Scientist: The target is a DUF4296 domain-containing protein from unclassified Candidatus Cardinium, with this sequence: MKKYTTLFFTLLFLGIGKLEPIASTTTKATPKVINEILFVNILRDIELLNAWIANKNLPKETADIVYAQHYQAILSLYQVDQKKFEESIAFYLKHSLERATKVYEQTSIAIEALL

The starting binder is this nanobody: QVQLVESGGGLVQAGGSLRLSCAASGFTISNNYMYWYRQAPGKEREWVAAINPGGDDTRYADSVKGRFTISRDNAKNTVYLQMNSLKPEDTAVYYCNVLVLRPGRGLGDYWGQGTQVTVSA

Computed backbone of the complex, before any changes:
């Protein structure tokens, strides 16, 4: 198998289309954001999960349940709870165009390294 | 090394029954969704059934509902597909499938070699 061009950029499906920077993020206590390398690994695995689901031809209800359970298993594997992951999404993807660009680029590289 | 080995296929008359087995090695099925797929000659591979890790949520394609039952035996690291009231349209190679979370190595999508099921009229 020589060419894998079917890996779809589904990072935009994580709610990026609703990306409006939160102008008033002012917390002085460092929220416990996932470190960048770990965050990229989680995004890579979620993106592979999205691609996997898209190719399995499951009925929608089954696909939604399977996705949700695998999504939670990914977070559990990395010992990251839902709230910490959501705060990390905001920090890396919603509050800074520069951070978002870097993280998306790193995630694409990480996915290509698995192919 | 993750491996899936299907067995139990064969030739059966319409209305008959077969039980397929999928023996897993290199990982434990106890924490994984397990899937059955099939591929008839000249057709795309299609989903047949899924079972959650706990075994209490089983799902089926409409074409097999009420005739096929997926089950698991975690002690034997094996998944089953009981196929009843078989029809010629069920003729296919049946594949076992799993998506394995691999720390630091991404998701692994694994398939068995398949077992032939042939249902004669």
């Amino acid at each position: 198998m020589k060419k894998y061009t079917t890996l779809f950029f589904t990072l935009l499906f994580l709610g990026i289309g609703k990306l409006e920077p939160i102008a008033s993020t002012t917390t002085k206590a460092t929220p416990k954001v996932i470190n960048e390398i770990l965050f990229v690994n989680i995004l890579r695995d979620i993106e592979l999960l999205n691609a996997w689901i898209a190719n399995k031809n499951l009925p929608k209800e089954t696909a939604d349940i399977v996705y949700a359970q695998h999504y939670q298993a990914i977070l559990s594997l990395y010992q990251v709870d839902q709230k910490k992951f959501e705060e990390s999404i905001a920090f890396y993807l919603k509050h800074s165009l520069e951070r978002a660009t870097k993280v998306y680029e790193q995630t694409s590289i990480a996915i290509e390294a698995l192919l | 090394q993750v491996q899936l080995v299907e067995s139990g296929g064969g030739l059966v008359q319409a209305g008959g029954s077969l039980r397929l087995s999928c023996a897993a090695s290199g990982f434990t099925i106890s924490n994984n969704y397990m899937y059955w797929y099939r591929q008839a000659p000249g057709k795309e591979r299609e989903w047949v059934a899924a079972i959650n890790p706990g075994g209490d949520d089983t799902r089926y394609a409409d074409s097999v509902k009420g005739r096929f039952t997926i089950s698991r035996d975690n002690a034997k690291n094996t998944v089953y597909l009981q196929m009843n009231s078989l029809k010629p349209e069920d003729t296919a190679v049946y594949y076992c499938n799993v998506l394995v979370l691999r720390p630091g190595r991404g998701l692994g999508d694994y398939w068995g070699q398949g077992t032939q099921v042939t249902v004669s009229a």

Colleague: The structures and the changes in binding are all computed, not measured.

Scientist: Numbering each chain sequentially, the first design has D109→T in the binder's CDR3. What happens?

Colleague: Predicted binding is much weaker. The aspartate lies against target W52, hydrogen-bonds to it and forms a salt bridge with target K56. With threonine, the binder cannot be placed reliably, so its contacts are unknown. A neutral, branched side chain probably cannot do the carboxylate's work. The starting design remains the current lead.

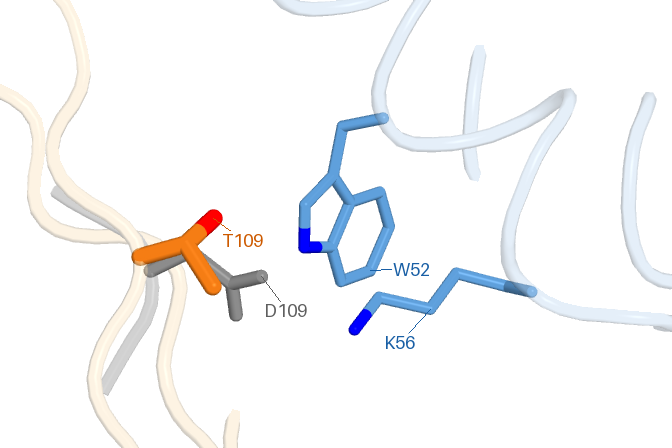
Binder D109→T beside target W52 and K56, with the old side chain gray, the new one orange and target residues blue. Here and below, any dashes link polar atoms that lie close in one sampled model; the description keeps to bonds found in a majority of the models.

Scientist: What about Y33→I, in the binder's CDR1?

Colleague: It is predicted to stabilize the complex. Isoleucine keeps the tyrosine's contacts with target Q69 and H70 but gives up V66. Meanwhile, binder Y35 gains a hydrogen bond to target H70, so the smaller side chain may let its neighbor settle into a better position. This design becomes the current lead.

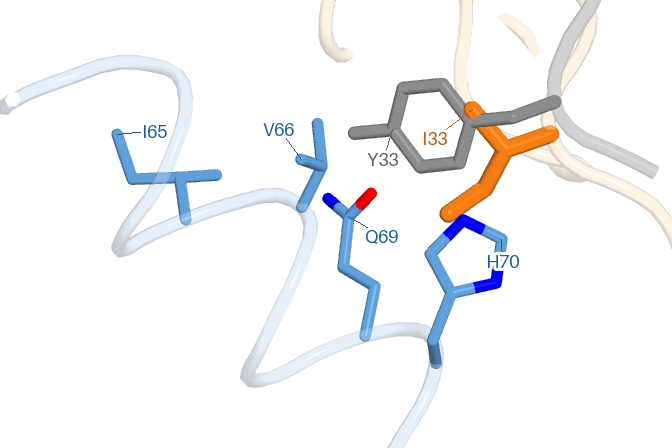
Binder Y33→I with target I65, V66, Q69 and H70.

Scientist: On that background, how does L99→I in CDR3 fare?

Colleague: It is predicted to destabilize the complex greatly, so leucine stays. Isoleucine still meets target W52 and H70 and adds K56, and binder L107 now reaches W52. However, binder Y35 loses contact with W52, and binder D109 loses its hydrogen bond to it. Branching closer to the backbone may disturb the fit around this tryptophan.

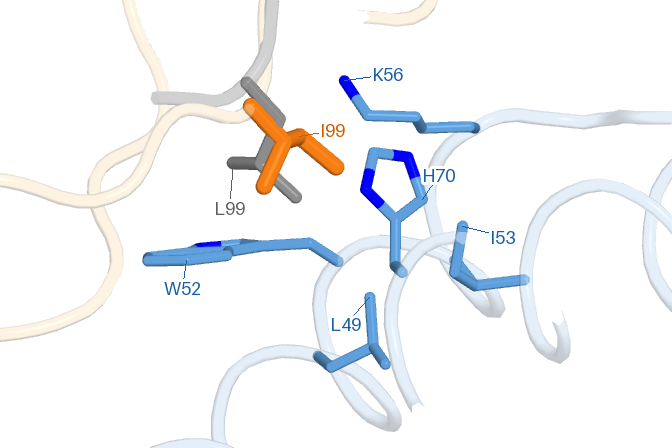
Binder L99→I among target L49, W52, I53, K56 and H70.

Scientist: Back in CDR1, what does I33→F do?

Colleague: Predicted binding is weaker. Phenylalanine touches target V66, Q69 and H70, as the original tyrosine does. But the hydrogen bond from binder Y35 to H70 disappears, and binder R59 leaves target I65. That bond is absent with either aromatic residue at 33, which suggests that a ring here hinders it. The current lead keeps isoleucine.

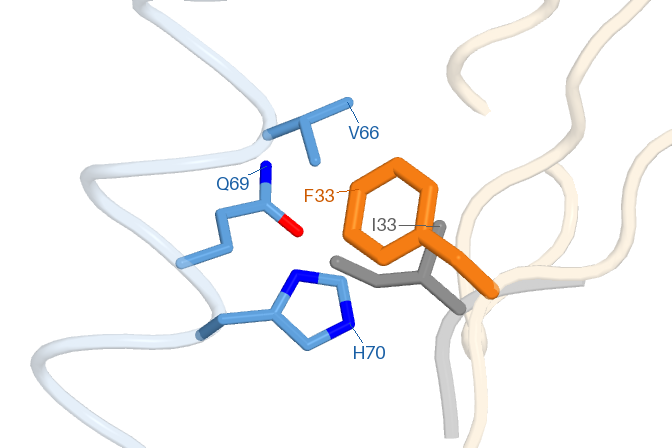
Binder I33→F next to target V66, Q69 and H70.

Scientist: And phenylalanine in CDR3, with L99→F?

Colleague: The substitution is predicted to destabilize the complex and is not kept. The ring retains leucine's contacts with target W52 and H70 and extends to L49. No contact is lost, so the contacts alone don't explain the result.

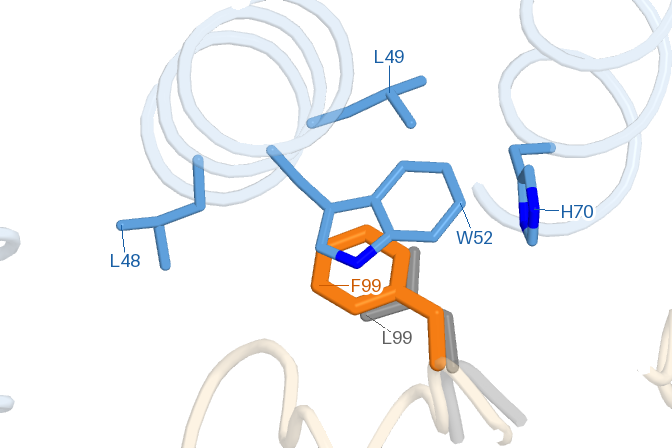
Binder L99→F with target L48, L49, W52 and H70.

Scientist: What comes of N52→H in the binder's CDR2?

Colleague: Much weaker predicted binding, so asparagine stays. It only grazes target Q69, whereas histidine rests against Q69 and hydrogen-bonds to it. Elsewhere, binder L107 loses contact with target D45. The larger residue might shift how the binder sits, though these changes hardly account for so large a drop.

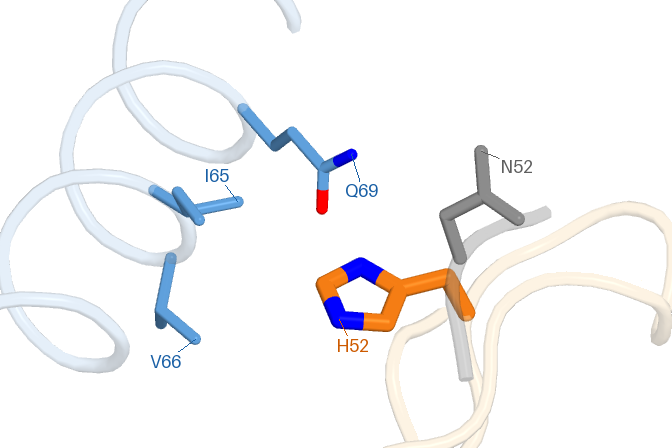
Binder N52→H near target I65, V66 and Q69.

Scientist: How does G104→F in CDR3 compare with the current lead?

Colleague: Predicted binding is stronger. Glycine, having no side chain, makes only glancing contact with target R44 and Y78. Phenylalanine settles against target N41 and Y78, and its backbone hydrogen-bonds to Y78. The ring probably covers surface that was going unused and helps position the loop. The current lead now carries Y33→I + G104→F.

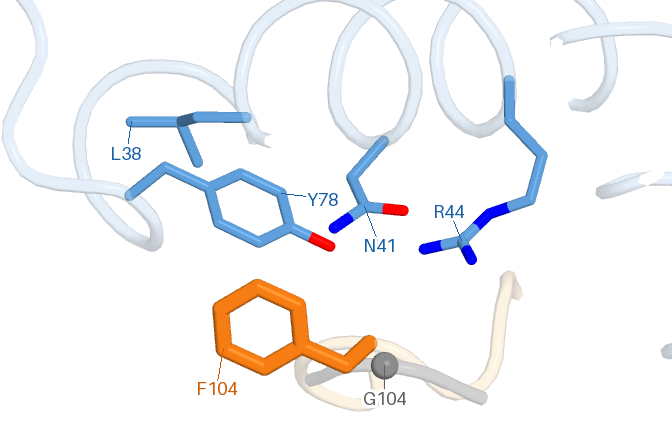
Binder G104→F among target L38, N41, R44 and Y78.

Scientist: Suppose the binder then takes L99→A.

Colleague: Predicted binding is weaker, and leucine is retained. Alanine touches target W52 but no longer reaches H70. Farther along CDR3, binder L107 trades target D45 and L48 for W52, and binder F104 loses its backbone hydrogen bond to target Y78. Leucine's bulk seems to support the rest of the loop as well as filling its own site.

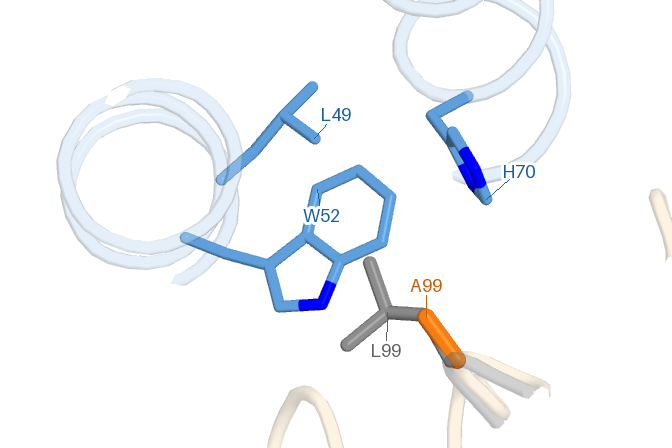
Binder L99→A beside target L49, W52 and H70.

Scientist: What is the effect of L101→F, also in CDR3?

Colleague: It is predicted to destabilize the complex. Leucine sits against target A73 and I74, while phenylalanine keeps I74 and exchanges A73 for D45 and L49. Binder L107 loses D45, and binder F104 loses both its packing and its backbone hydrogen bond with target Y78. The ring appears to find room at its neighbors' expense, and it is not carried forward.

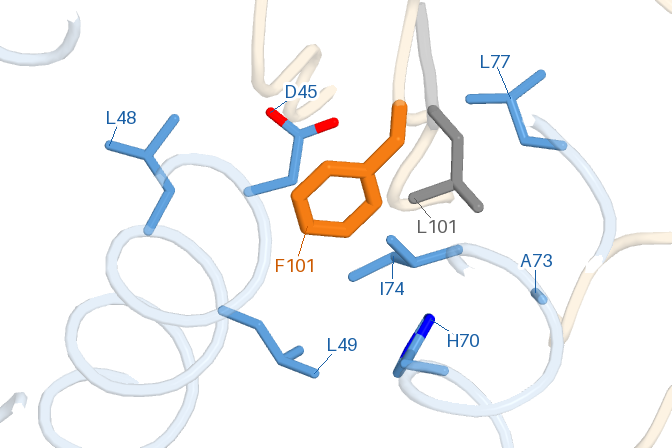
Binder L101→F with target residues including D45, L49, A73 and I74.

Scientist: What happens with D109→N, which turns the binder's acid into an amide?

Colleague: Predicted binding is far weaker, and no trustworthy arrangement of the complex emerges. Asparagine has nearly the shape of aspartate but lacks its charge. Taken with the threonine result, this suggests that the carboxylate itself matters beside target W52 and the positively charged K56. Aspartate stays.

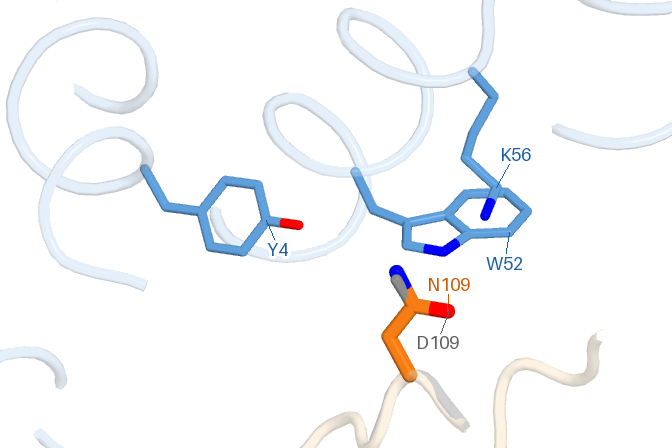
Binder D109→N laid onto the earlier design's pose, with target Y4, W52 and K56.

Scientist: How does the design with F104→L do?

Colleague: Its predicted binding is weaker than the current lead's. Leucine only brushes target N41, R44 and Y78, without phenylalanine's close fit or the backbone hydrogen bond to Y78. Being hydrophobic is apparently not enough here, and a broad, flat ring may be what reaches this surface.

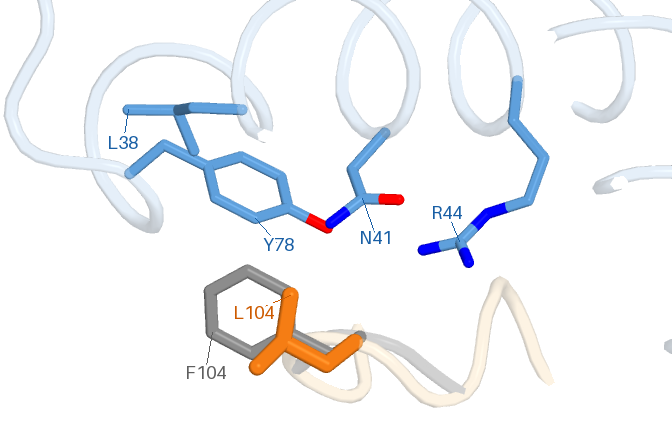
Binder F104→L near target L38, N41, R44 and Y78.

Scientist: And F104→R at the same position?

Colleague: That is predicted to destabilize the complex severely, so phenylalanine remains. Arginine gives up the interactions with target N41 and Y78 and just skims R44. Binder L101 picks up target L77, but that doesn't compensate. Placing a positive charge near R44 could be why arginine fares worse than leucine.

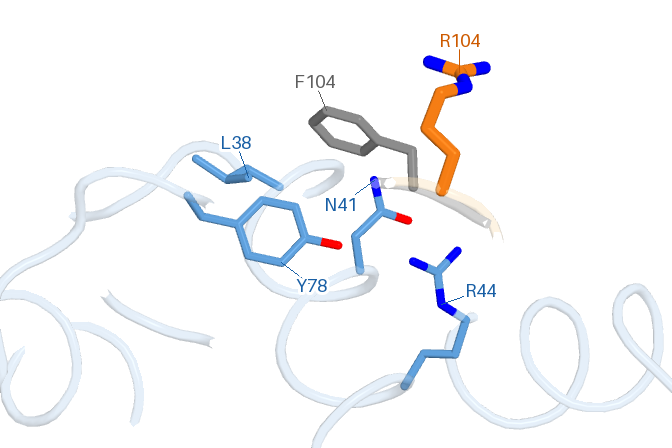
Binder F104→R alongside target L38, N41, R44 and Y78.

Scientist: One residue along the loop, what does R105→Y give?

Colleague: Weaker predicted binding, so arginine is kept. It has only marginal contact with target R44 and L114, and tyrosine has similarly faint contact with L114 alone. The clearer change is next door, where binder F104 comes away from target N41. Position 105 may therefore matter through its effect on that ring.

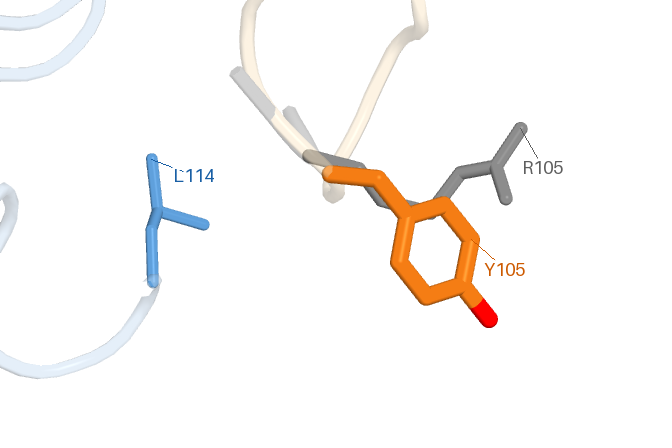
Binder R105→Y with target L114.

Scientist: In CDR1, how does Y35→L turn out?

Colleague: It is predicted to destabilize the complex. Leucine preserves the contact with target W52, but it has no hydroxyl, and the hydrogen bond to target H70 goes. That loss is the likely cost, and the current lead keeps tyrosine.

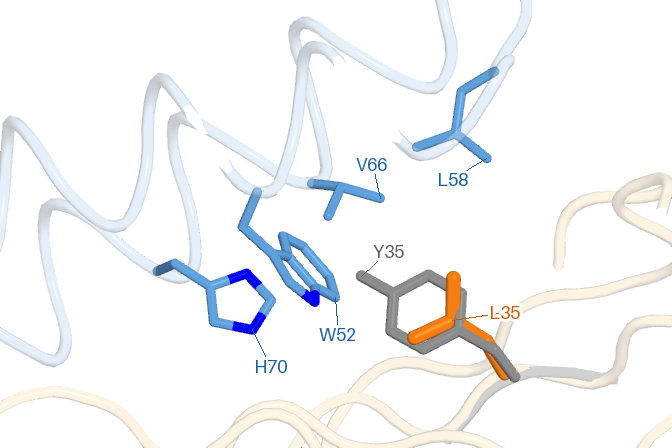
Binder Y35→L among target W52, L58, V66 and H70.

Scientist: What about L107→F in CDR3?

Colleague: Binding is predicted to be weaker, so the substitution is dropped. Leucine lies across target D45, L48 and L49, on one face of a helix. Phenylalanine holds D45 and L49 but misses L48, although binder L101 gains target L77. The rigid ring may follow that helical surface less closely than leucine does.

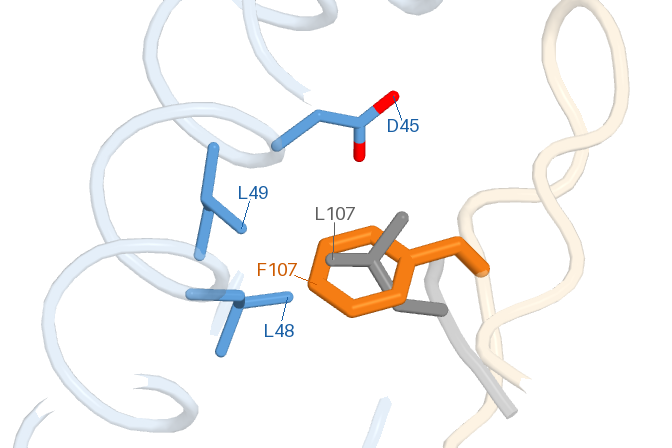
Binder L107→F beside target D45, L48 and L49.

Scientist: And P103→K in the same loop?

Colleague: This one is predicted to stabilize the complex. Proline contacts target L77, while lysine reaches both L77 and Y78. No salt bridge appears, so the benefit may come from lysine's long hydrocarbon stem, or from freeing the backbone of proline's constraint. The current lead becomes Y33→I + P103→K + G104→F.

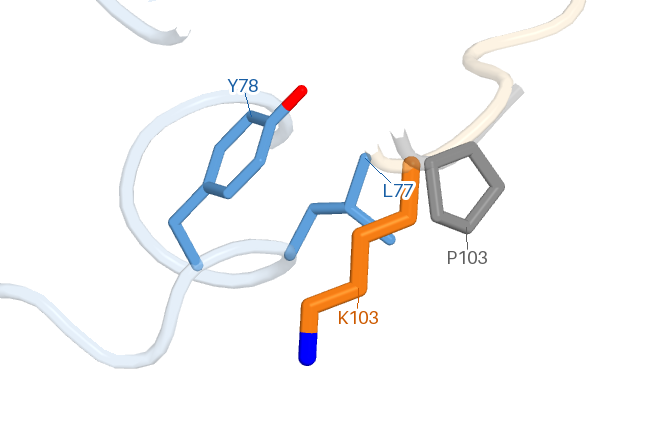
Binder P103→K with target L77 and Y78.

Scientist: From there, what does Y35→H do in CDR1?

Colleague: It makes predicted binding much weaker, and tyrosine stays. Like leucine, histidine keeps target W52 but lacks the hydrogen bond to target H70. It can form such bonds, but is probably too short to stand in for tyrosine's hydroxyl. The contacts don't show why the penalty is larger than leucine's.

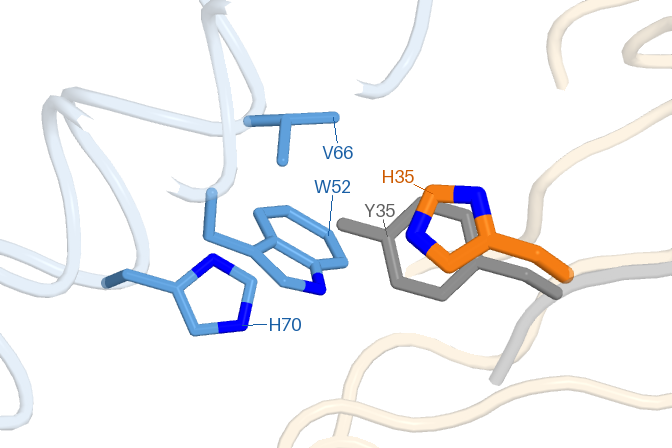
Binder Y35→H near target W52, V66 and H70.

Scientist: How does L99→Y in CDR3 fare?

Colleague: It is predicted to destabilize the complex substantially and is not adopted. Tyrosine keeps target W52 and H70, adds L49 and hydrogen-bonds to the L49 backbone, while binder F104 gains target L38. Against that, binder Y37 no longer rests on target K56. The contacts don't fully explain the drop, but with phenylalanine also unfavorable, an aromatic ring may crowd this site.

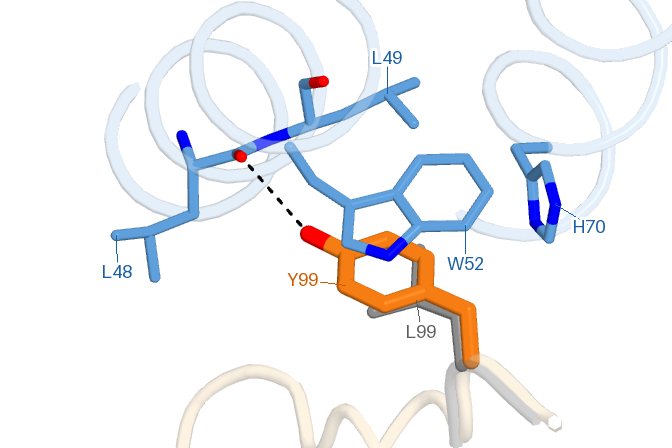
Binder L99→Y among target L48, L49, W52 and H70.

Scientist: Which design is best overall?

Colleague: The one with Y33→I + P103→K + G104→F. Its predicted binding is much stronger than the starting design's, and its interface is modelled with confidence. Its sequence is: QVQLVESGGGLVQAGGSLRLSCAASGFTISNNIMYWYRQAPGKEREWVAAINPGGDDTRYADSVKGRFTISRDNAKNTVYLQMNSLKPEDTAVYYCNVLVLRKFRGLGDYWGQGTQVTVSA

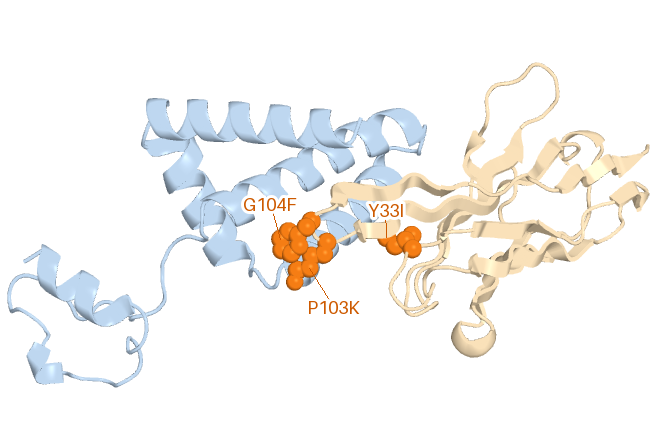
The whole final complex, with the target pale blue, the binder pale orange and the side chains from Y33→I + P103→K + G104→F as orange spheres.

Scientist: So what does this target want from a binder?

Colleague: The predictions favor a close fit around target W52, K56 and H70. On the binder, that means tyrosine at 35, with a ring for W52 and a hydroxyl for H70, and isoleucine rather than an aromatic residue at 33. At 99, leucine does better than the smaller, beta-branched and aromatic replacements tried. At 109, aspartate is favored over neutral threonine or asparagine. In the final model it still hydrogen-bonds to W52, although the starting salt bridge to K56 is absent, and K56 takes hydrogen bonds from binder N97 and, through its backbone, Y37.

Along the rest of CDR3, the predictions favor leucine at 101 against target A73 and I74, and leucine at 107 against target D45, L48 and L49. Between them, lysine at 103 and phenylalanine at 104 extend the interface over target L77, Y78 and N41. Binder W47 and R59 cover target L58, P59, T62 and I65, but like Y37 and N97 they are never varied, so their preferences are unknown.

The predictions disfavor aromatic rings at binder 99, 101, 105 and 107, histidine at 35 or 52, and leucine or especially arginine at 104. They also caution against judging a substitution by its own new contacts, since several that add some lose others elsewhere and have weaker predicted binding.